The starting design is a 126-residue nanobody that sits across a surface loop of glutathione-specific gamma-glutamylcyclotransferase from Mamiellales, reaching the strands and helices beside it. All structures and binding effects here are computed, not measured, and may be mistaken.

Target sequence: MDDTSTSTTTRTPRDHEAGMMPRAPLSTSDDEALWVFGYGSIVWRVGFEYEEATAPVCARGFRRRFYQGSTDHRGTTEFPGRTATLERCDDGEVCWGAAYKVSAANRAEVLEYLEVREKQYDERIEMDLYDVDDASASPVISNAVTYIATPAEINLNWLGNADDLAEQIAKARGPSGENSEYLYNLCAALRGMDIEDDDLYALEARVRMLRGD

Starting nanobody: QVQLVESGGGLVQPGGSLRLSCAASGFDLRSAAMNWVRQPPGKGLEWVSGIRGAINFTTYADSVEGRFTIIRDNDKKMVYLQMTSLKTEDTAVYYCAKDKVGNFGEDYEESSFDSEGQGTQVTVSS

Predicted starting complex, target first:
């Protein structure tokens, strides 16, 4: 299938993107444990050693969107898939996920691993995480690290919203498997945590219908 | 020290049911990613099912989905595999395994399982 339906420039995979995104220094020291927030594949496919996990937790002021193109995991350069990012918002919304505590001893190795894994995501940010959607509550985790994709010019894989978003997820496949698997596993994980996410579950239902799943 | 002890295997006819148990100690089962893997006669290990402790998320290999159920009891420190509609192809030694990196099922031979038990034999035969 021709990739003309995507809104961004086509690029070759592996453009040496690891280490090319600017990263602000973290607030925590090299000798401290590190919390990592998962809102996409990290929820169920962690890939690094951790000593503790806490779920459900949420980030305030963020909304989950399938606006990031995937040319190296859930799609190809010829037909990109879609993976999750967080969209900043100011309307009090939260994004639910899971947090994983990395030991101080493993911190450097895990950060290096994440820079490779998340090389197409243009921002590494810190956030507070909460165990309840209540503006008066204190965070249960501070300075958690996550990676987000934005429409910034440096992010050549930004696709944004599209009328055929569900169709793209239903068809795309890459080295990590079908794009639909990503969505289905995320939804199964959120349901296992009793999280309501009507928009996400509606997307899942649409993709399942398109695929006959 | 991490210890996993499987039990509950045996001889069963096709179409039958069996429940495997895994007694887990030496780590926090609530945060752990736990798996059942099996080794059929003369073959390598193949992943069967997994459960992620913190998120209570379960996954299954295609060959067992709809027939097997993984269950975790954090209070009793047990992981179970409830098997139904057993087939001769399910004959294997079944192992309970702790995954130190929290991934389900993929590349279990390359995964960083940091421990598994001695296994329990399941034989499905008429």
């Amino acid at each position: 299938m021709d990739d003309t339906s995507t809104s961004t420039t086509t690029r070759t995979p592996r453009d040496h993107e690891a280490g090319m995104m600017p990263r602000a220094p973290l607030s925590t020291s090299d000798d401290e444990a590190l919390w990592v927030f998962g809102y996409g594949s990290i929820v169920w496919r962690v890939g690094f050693e951790y000593e503790e996990a806490t779920a459900p937790v949420c980030a305030r002021g963020f909304r989950r969107r399938f606006y990031q193109g995937s040319t190296d995991h859930r799609g190809t350069t010829e037909f990109p898939g879609r993976t999750a990012t967080l969209e900043r918002c100011d309307d009090g919304e939260v994004c639910w996920g899971a947090a994983y505590k990395v030991s101080a001893a493993n911190r450097a190795e895990v950060l290096e691993y994440l820079e490779v894994r998340e090389k197409q995501y243009d921002e590494r940010i810190e956030m507070d995480l909460y165990d309840v959607d209540d503006a008066s509550a204190s965070p249960v985790i501070s300075n958690a690290v996550t990676y987000i994709a934005t429409p910034a010019e440096i992010n050549l894989n930004w696709l944004g919203n599209a009328d055929d978003l569900a169709e793209q997820i239903a068809k795309a496949r890459g080295p990590s498997g079908e794009n639909s698997e990503y969505l289905y596993n995320l939804c199964a994980a959120l349901r296992g945590m009793d999280i309501e996410d009507d928009d996400l579950y509606a997307l899942e239902a649409r993709v399942r219908m398109l695929r006959g799943d | 020290q991490v210890q996993l002890v499987e039990s509950g295997g045996g001889l069963v006819q096709p179409g039958g049911s069996l429940r495997l148990s895994c007694a887990a100690s030496g780590f926090d089962l609530r945060s752990a990613a736990m798996n059942w893997v099996r080794q059929p006669p003369g073959k390598g290990l193949e992943w069967v099912s997994g459960i992620r402790g913190a998120i209570n998320f379960t996954t299954y290999a295609d060959s067992v989905e709809g027939r097997f159920t993984i269950i975790r009891d954090n209070d009793k420190k047990m992981v179970y595999l409830q098997m139904t509609s057993l087939k001769t192809e399910d004959t294997a030694v079944y192992y309970c395994a702790k995954d130190k990196v929290g991934n389900f099922g993929e590349d279990y031979e390359e995964s960083s399982f940091d421990s598994e038990g001695q296994g329990t034999q399941v034989t499905v035969s008429s």

Numbering is sequential along each chain, with no antibody scheme. The binder's Lys100, Val101 and Asn103 lie along the target loop from Arg45 to Glu49, while its Ser31 hydrogen-bonds to target Tyr50 and Ala53. Binder Arg52 rests on target Trp44 and hydrogen-bonds to the nearby backbone and to target Tyr100. Binder Ile55 meets target Val43 and Met193, and binder Phe57 covers target Trp44, Asn185, Ala188 and Ala189. Mutations are always in the binder, and each variant is built on and compared with the current lead, initially this design.

The Val101 to Asn mutation is predicted to compromise affinity for the target. Valine lies against target Gly47, Phe48 and Glu49, with a main-chain hydrogen bond to Gly47. The variant cannot be placed reliably, so a cost from losing nonpolar surface is only a possibility.

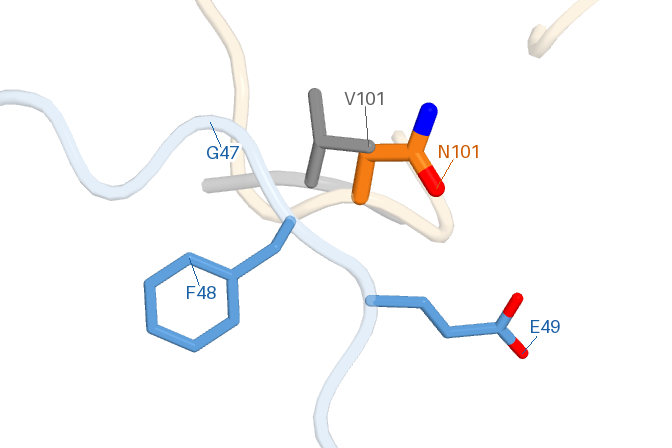
Val101 to Asn beside target Gly47, Phe48 and Glu49, with the old side chain gray, the new one orange and target residues blue. The close-ups each come from a single predicted structure, whose polar contacts are dashed; the description keeps to bonds found in a majority of the models.

The short version for Lys100 to Tyr: worse predicted binding. Lysine rests against target Glu49, where a flexible, positive side chain is a natural partner. Tyrosine brings a neutral ring instead, and the model finds no convincing placement for the binder.

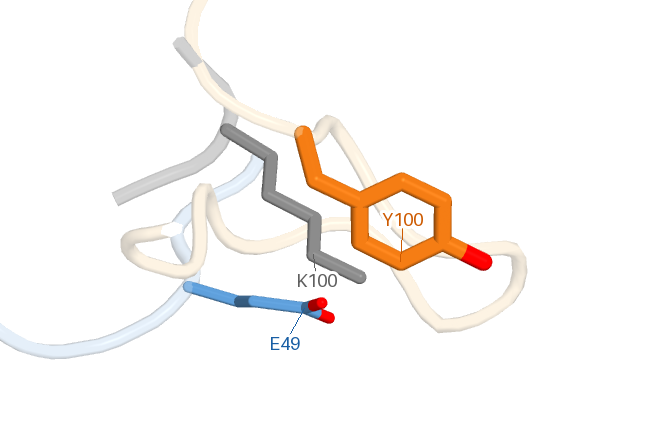
Lys100 to Tyr near target Glu49, with the variant laid onto the lead's pose.

With Ser31 to Met and Gly102 to Leu together, binding is expected to decrease relative to the current lead. Serine hydrogen-bonds to target Tyr50 and Ala53, and glycine just grazes target Trp44, Val46 and Tyr50. Either larger residue could crowd the interface, but the variant's geometry is too uncertain to say which.

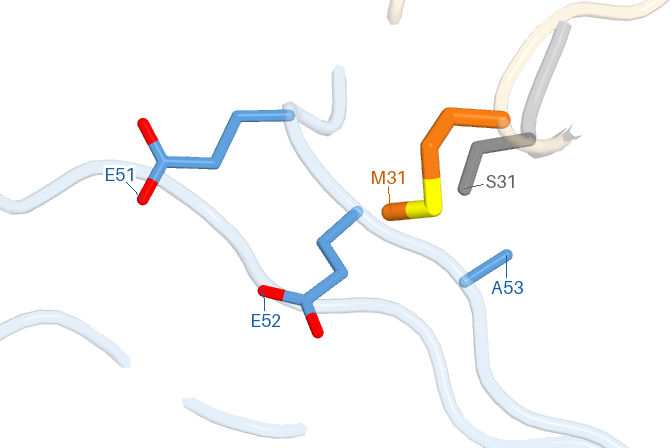
Ser31 to Met, superposed on the lead's pose, beside target Glu51, Glu52 and Ala53.

The Lys100 to His mutation weakens predicted affinity. Histidine is shorter than lysine and mostly uncharged, so it may be a poorer companion for target Glu49, although there is no dependable complex to inspect.

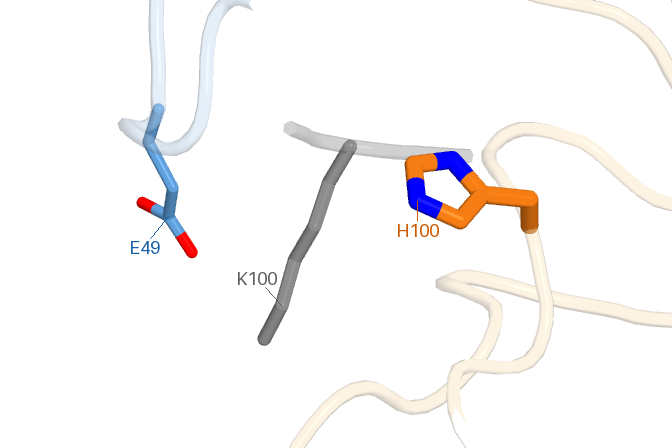
Lys100 to His, overlaid on the lead's pose, next to target Glu49.

For Lys100 to Ala with Glu106 to Pro, the short version is that poorer binding is expected. Proline removes a negative charge near target Glu181 but constrains the backbone, while alanine gives up lysine's reach toward target Glu49. The binding mode is unresolved, and the two effects cannot be separated.

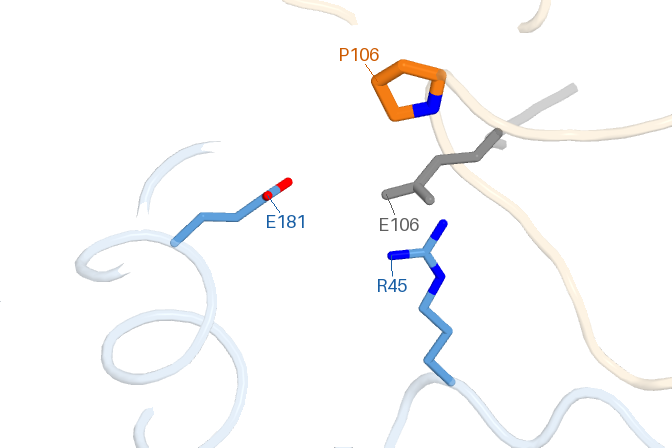
Glu106 to Pro, laid onto the lead's pose, with target Arg45 and Glu181.

Once Ala33 is changed to Pro, binding is expected to fall below that of the current lead. Alanine only brushes target Tyr50, and the variant has no trustworthy pose, so contacts explain little. Proline may distort the binder's own backbone.

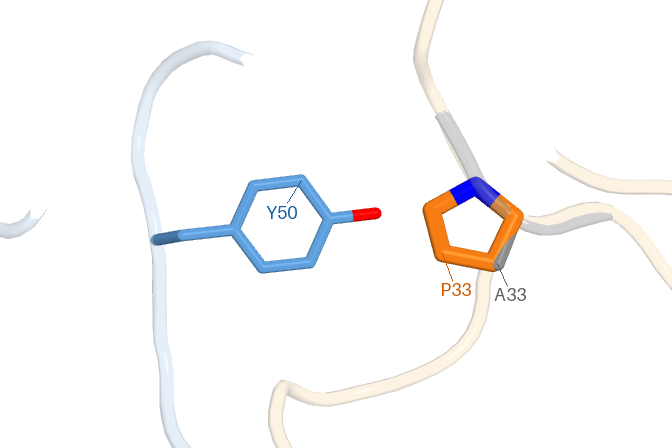
Ala33 to Pro near target Tyr50, superposed on the lead's pose.

The Phe57 to Ile and Lys100 to Asn mutations together reduce modelled affinity. Isoleucine lacks the broad ring that spans target Trp44 and the helix around Ala188, and asparagine lacks lysine's length and charge beside target Glu49. Either loss could matter, and the binder's position becomes uncertain.

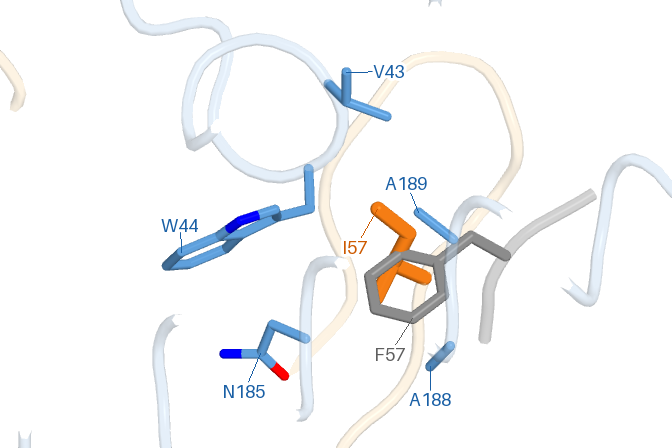
Phe57 to Ile among target Val43, Trp44, Asn185, Ala188 and Ala189.

The short version for Val101 to Asn with Phe104 to Val: better predicted binding. Asn101 keeps the main-chain bond to target Gly47 and the packing against Gly47 and Phe48, and now hydrogen-bonds to the Glu49 backbone. Phe104 only skims target Trp44, and Val104 makes no lasting contact, while binder Ile55 gains target Ala189.

Since Asn101 alone is unfavorable, the gain appears to need Val104, perhaps because a smaller residue lets the binder loop settle differently. This variant becomes the current lead.

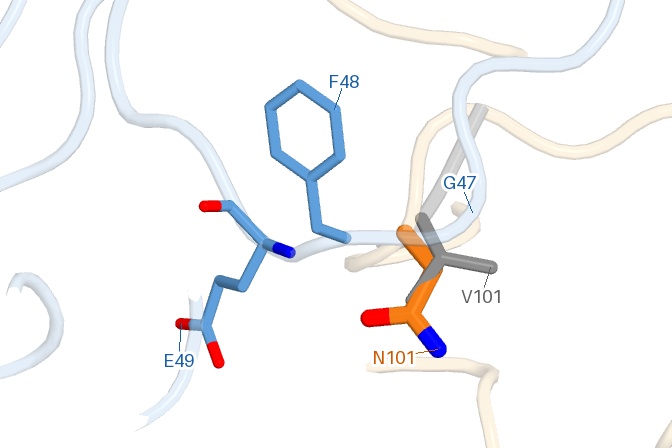
Val101 to Asn against target Gly47, Phe48 and Glu49.

With Asn56 to Gly and Asn101 to Thr, binding is expected to drop sharply. Glycine removes the side chain at a position touching target Gly192, and threonine may not reproduce asparagine's bond to the target Glu49 backbone. No reliable pose emerges to distinguish these possibilities.

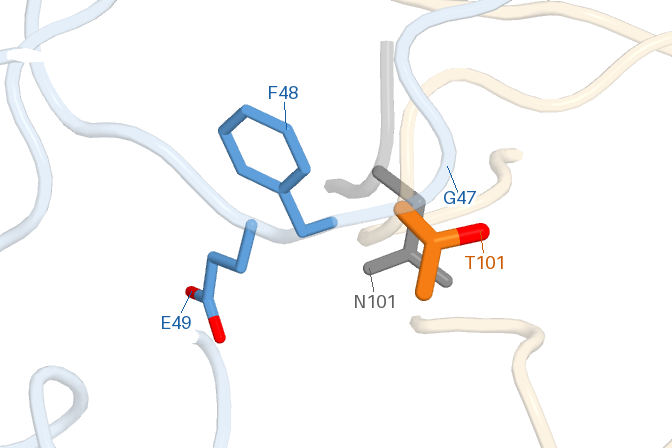
Asn101 to Thr beside target Gly47, Phe48 and Glu49.

The Ile55 to Leu mutation severely compromises predicted affinity. Isoleucine nestles against target Ala189 and Met193, whereas the leucine variant cannot be positioned with confidence. The two are alike in size and hydrophobicity, which suggests that this site is sensitive to where the side chain branches.

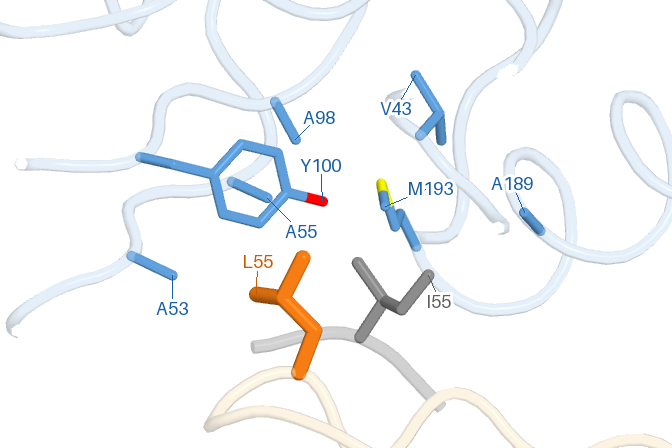
Ile55 to Leu, with target residues including Val43, Tyr100, Ala189 and Met193.

In brief, Arg52 to Glu with Asn56 to His is predicted to mean much worse binding. Arginine lies on target Trp44 and donates a hydrogen bond to its backbone, which a charged glutamate cannot do. Histidine puts a ring where asparagine meets target Gly192. With the complex poorly defined, neither can be singled out.

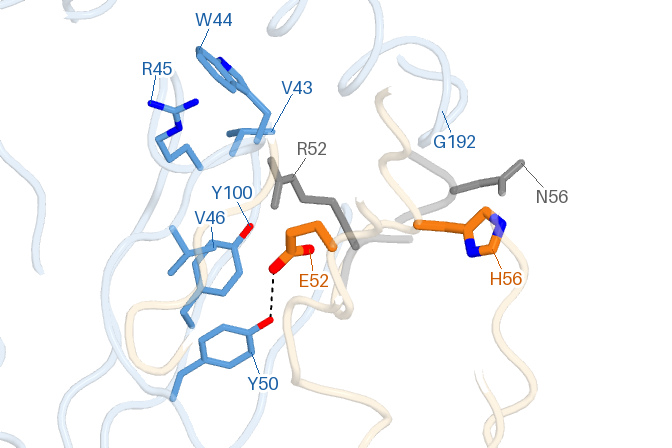
Arg52 to Glu and Asn56 to His, with target residues including Trp44, Tyr100 and Gly192.

Once Asn101 to Ser is combined with Gly102 to Ala, binding is expected to decrease greatly. Serine may be too short to reach the target Glu49 backbone as asparagine does. Alanine adds a methyl and limits flexibility where glycine skims target Val46, Phe48 and Tyr50. Both explanations are tentative without a settled pose.

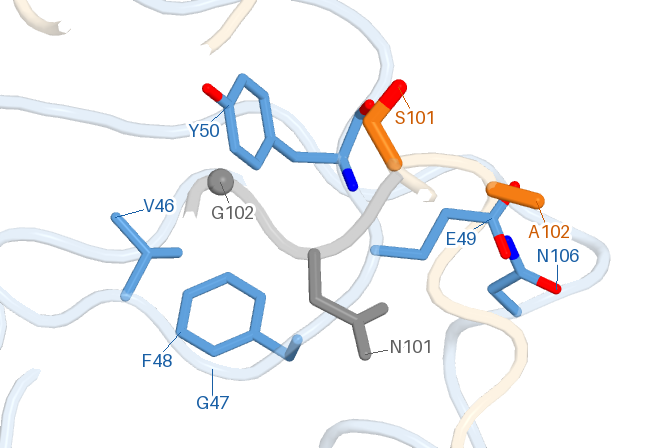
Asn101 to Ser and Gly102 to Ala, overlaid on the lead's pose, along target Val46 to Tyr50.

The Arg52 to Asn and Asn101 to Tyr mutations together boost predicted affinity. Asn52 gives up arginine's contacts with target Trp44 and hydrogen-bonds to target Tyr100. Tyr101 retains the main-chain bond to target Gly47 and lies across Gly47, Phe48 and Glu49, trading the Glu49 hydrogen bond for packing that plausibly suits a flat ring.

Binder Ile55 also shifts from target Ala189 to Val43 and Trp44, binder Phe57 picks up target Asn185, and binder Ala54 leaves target Ala53. Neither mutation can take sole credit, and both pass into the current lead.

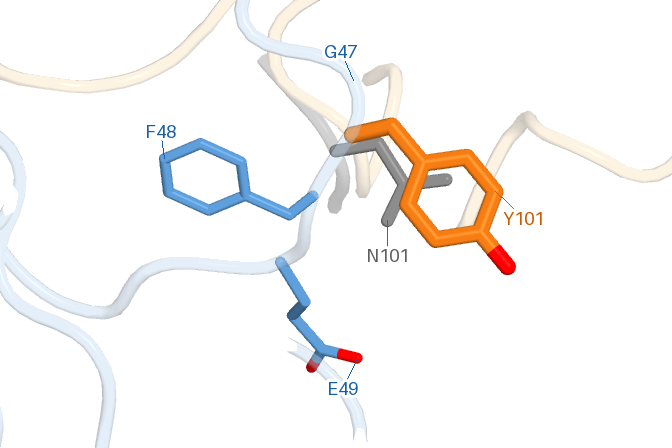
Asn101 to Tyr against target Gly47, Phe48 and Glu49.

The short version for Ala32 to Ile with Asn103 to Gln: binding is predicted to be far weaker. Position 32 hardly reaches target Tyr50 either way, while the longer Gln103 touches target Gly47 without asparagine's hydrogen bond to its backbone. Binder Tyr101 gains a main-chain bond to target Phe48 but leaves Glu49. Binder Ser31 also loses its bond to target Ala53, and binder Asn56 its contact with target Gly192, suggesting that the added bulk shifts the wider interface.

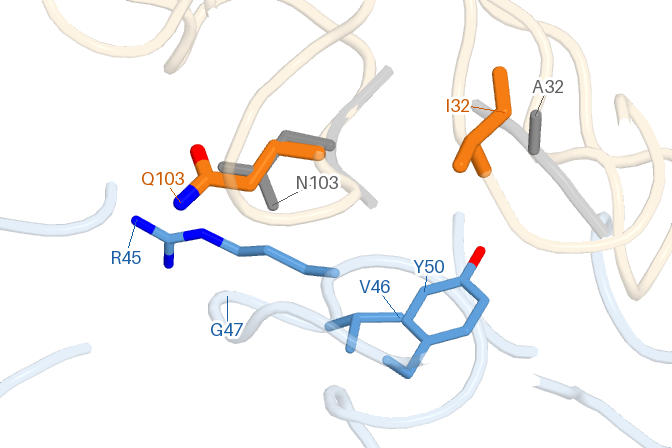
Asn103 to Gln and Ala32 to Ile, with target Arg45, Val46, Gly47 and Tyr50.

With Asn52 to Tyr and Val104 to Tyr, binding is expected to fall far below the current lead's. In the lead, Asn52 bonds to target Tyr100 and Val104 lightly touches target Trp44. There may be too little room for one or both rings, though the variant yields no credible arrangement to check.

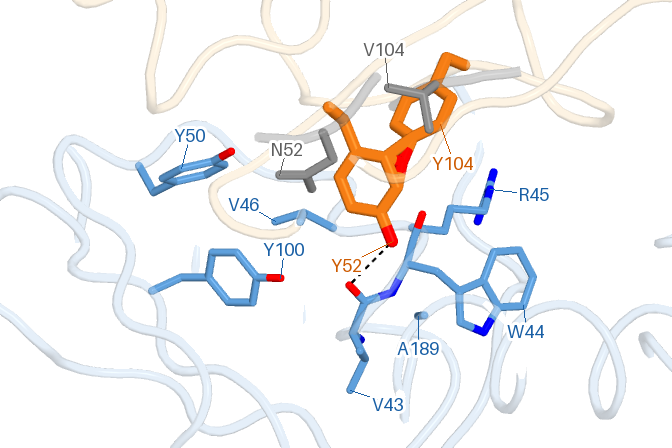
Asn52 to Tyr and Val104 to Tyr, with target residues including Trp44, Tyr50 and Tyr100.

The Ser31 to Arg and Tyr101 to Phe mutations lower computed affinity. Arg31 keeps serine's contacts with target Tyr50 and Glu52 but loses the bond to the Ala53 backbone. Phe101, lacking the hydroxyl, holds target Gly47 and Phe48 but not Glu49. The links from binder Asn52 to target Tyr100 and from binder Asn56 to target Gly192 also go, so several small losses may add up.

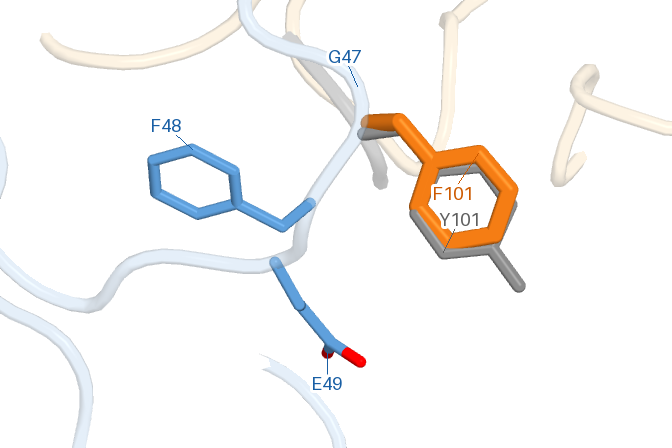
Tyr101 to Phe beside target Gly47, Phe48 and Glu49.

For Ser31 to Asn, the short version is essentially no change in predicted binding. The backbone bond to target Tyr50 survives, while the contacts with target Glu52 and Ala53 disappear, as does binder Asn52's bond to target Tyr100. Those interactions may contribute little here. The current lead keeps serine.

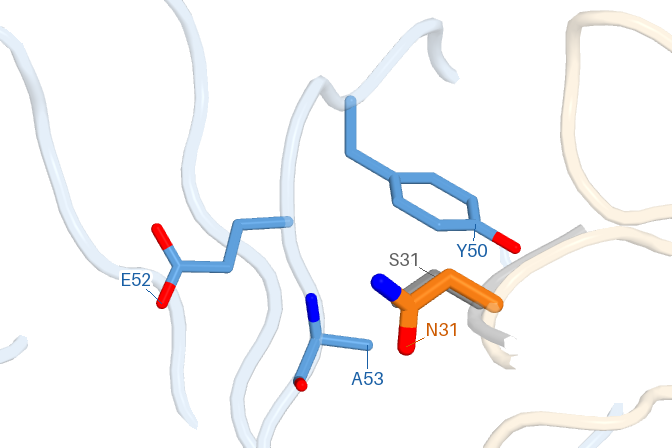
Ser31 to Asn near target Tyr50, Glu52 and Ala53.

Once Asn52 is changed to Leu, binding is expected to increase greatly over the current lead. The hydrogen bond to target Tyr100 gives way to packing against target Trp44. Leucine resembles asparagine in shape but is nonpolar, so it probably covers the indole without the cost of burying an amide. The mutation is kept.

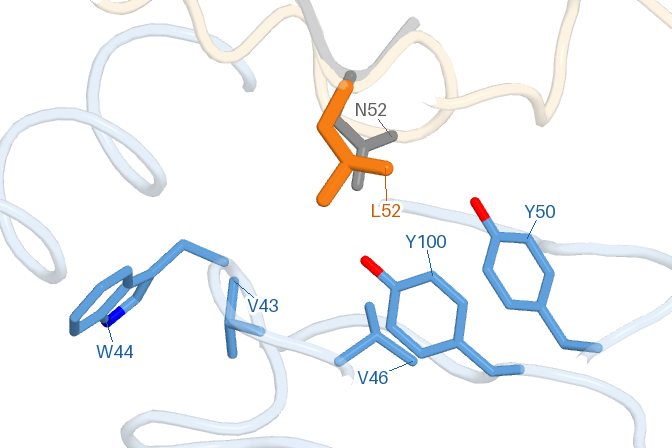
Asn52 to Leu among target Val43, Trp44, Val46, Tyr50 and Tyr100.

This last variant is the best overall, differing from the start by Arg52 to Leu, Val101 to Tyr and Phe104 to Val. Its predicted binding is far better, and its interface is modelled with confidence.

Final nanobody: QVQLVESGGGLVQPGGSLRLSCAASGFDLRSAAMNWVRQPPGKGLEWVSGILGAINFTTYADSVEGRFTIIRDNDKKMVYLQMTSLKTEDTAVYYCAKDKYGNVGEDYEESSFDSEGQGTQVTVSS

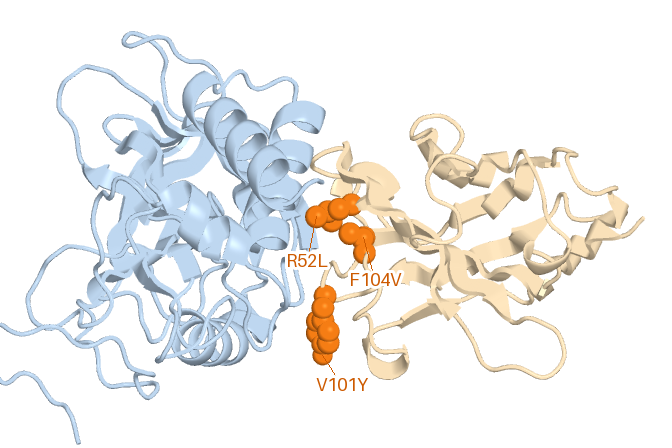
The whole final complex, with the target pale blue, the binder pale orange and side chains that differ from the start as orange spheres.

Against this target, the predictions favor closely fitted hydrophobic cover around Trp44. The binder's Leu52 rests on that tryptophan, its Ile55 also reaches target Val43 and Met193, and its Phe57 extends to target Asn185, Ala188 and Ala189. The clearest evidence, from single mutations, is for leucine over asparagine at 52 and isoleucine over leucine at 55, so shape seems to matter as well as hydrophobicity.

Along the target loop, the favored arrangement has binder Tyr101 bonded through its main chain to Gly47 and lying over Phe48 and Glu49, with a long, positive Lys100 alongside. A small polar residue at binder position 31 preserves the backbone bond to target Tyr50, and binder Asp107 forms a salt bridge with target Arg45 in the final model. Valine is preferred to phenylalanine at binder position 104, at least alongside Asn101, despite making little contact.

The predictions argue against replacing binder Lys100 or placing proline at 33. They also discourage extra bulk at binder positions 32, 102 and 103, long side chains at 31, and glutamate or tyrosine at 52, though these cautions rest on paired mutations and are less certain.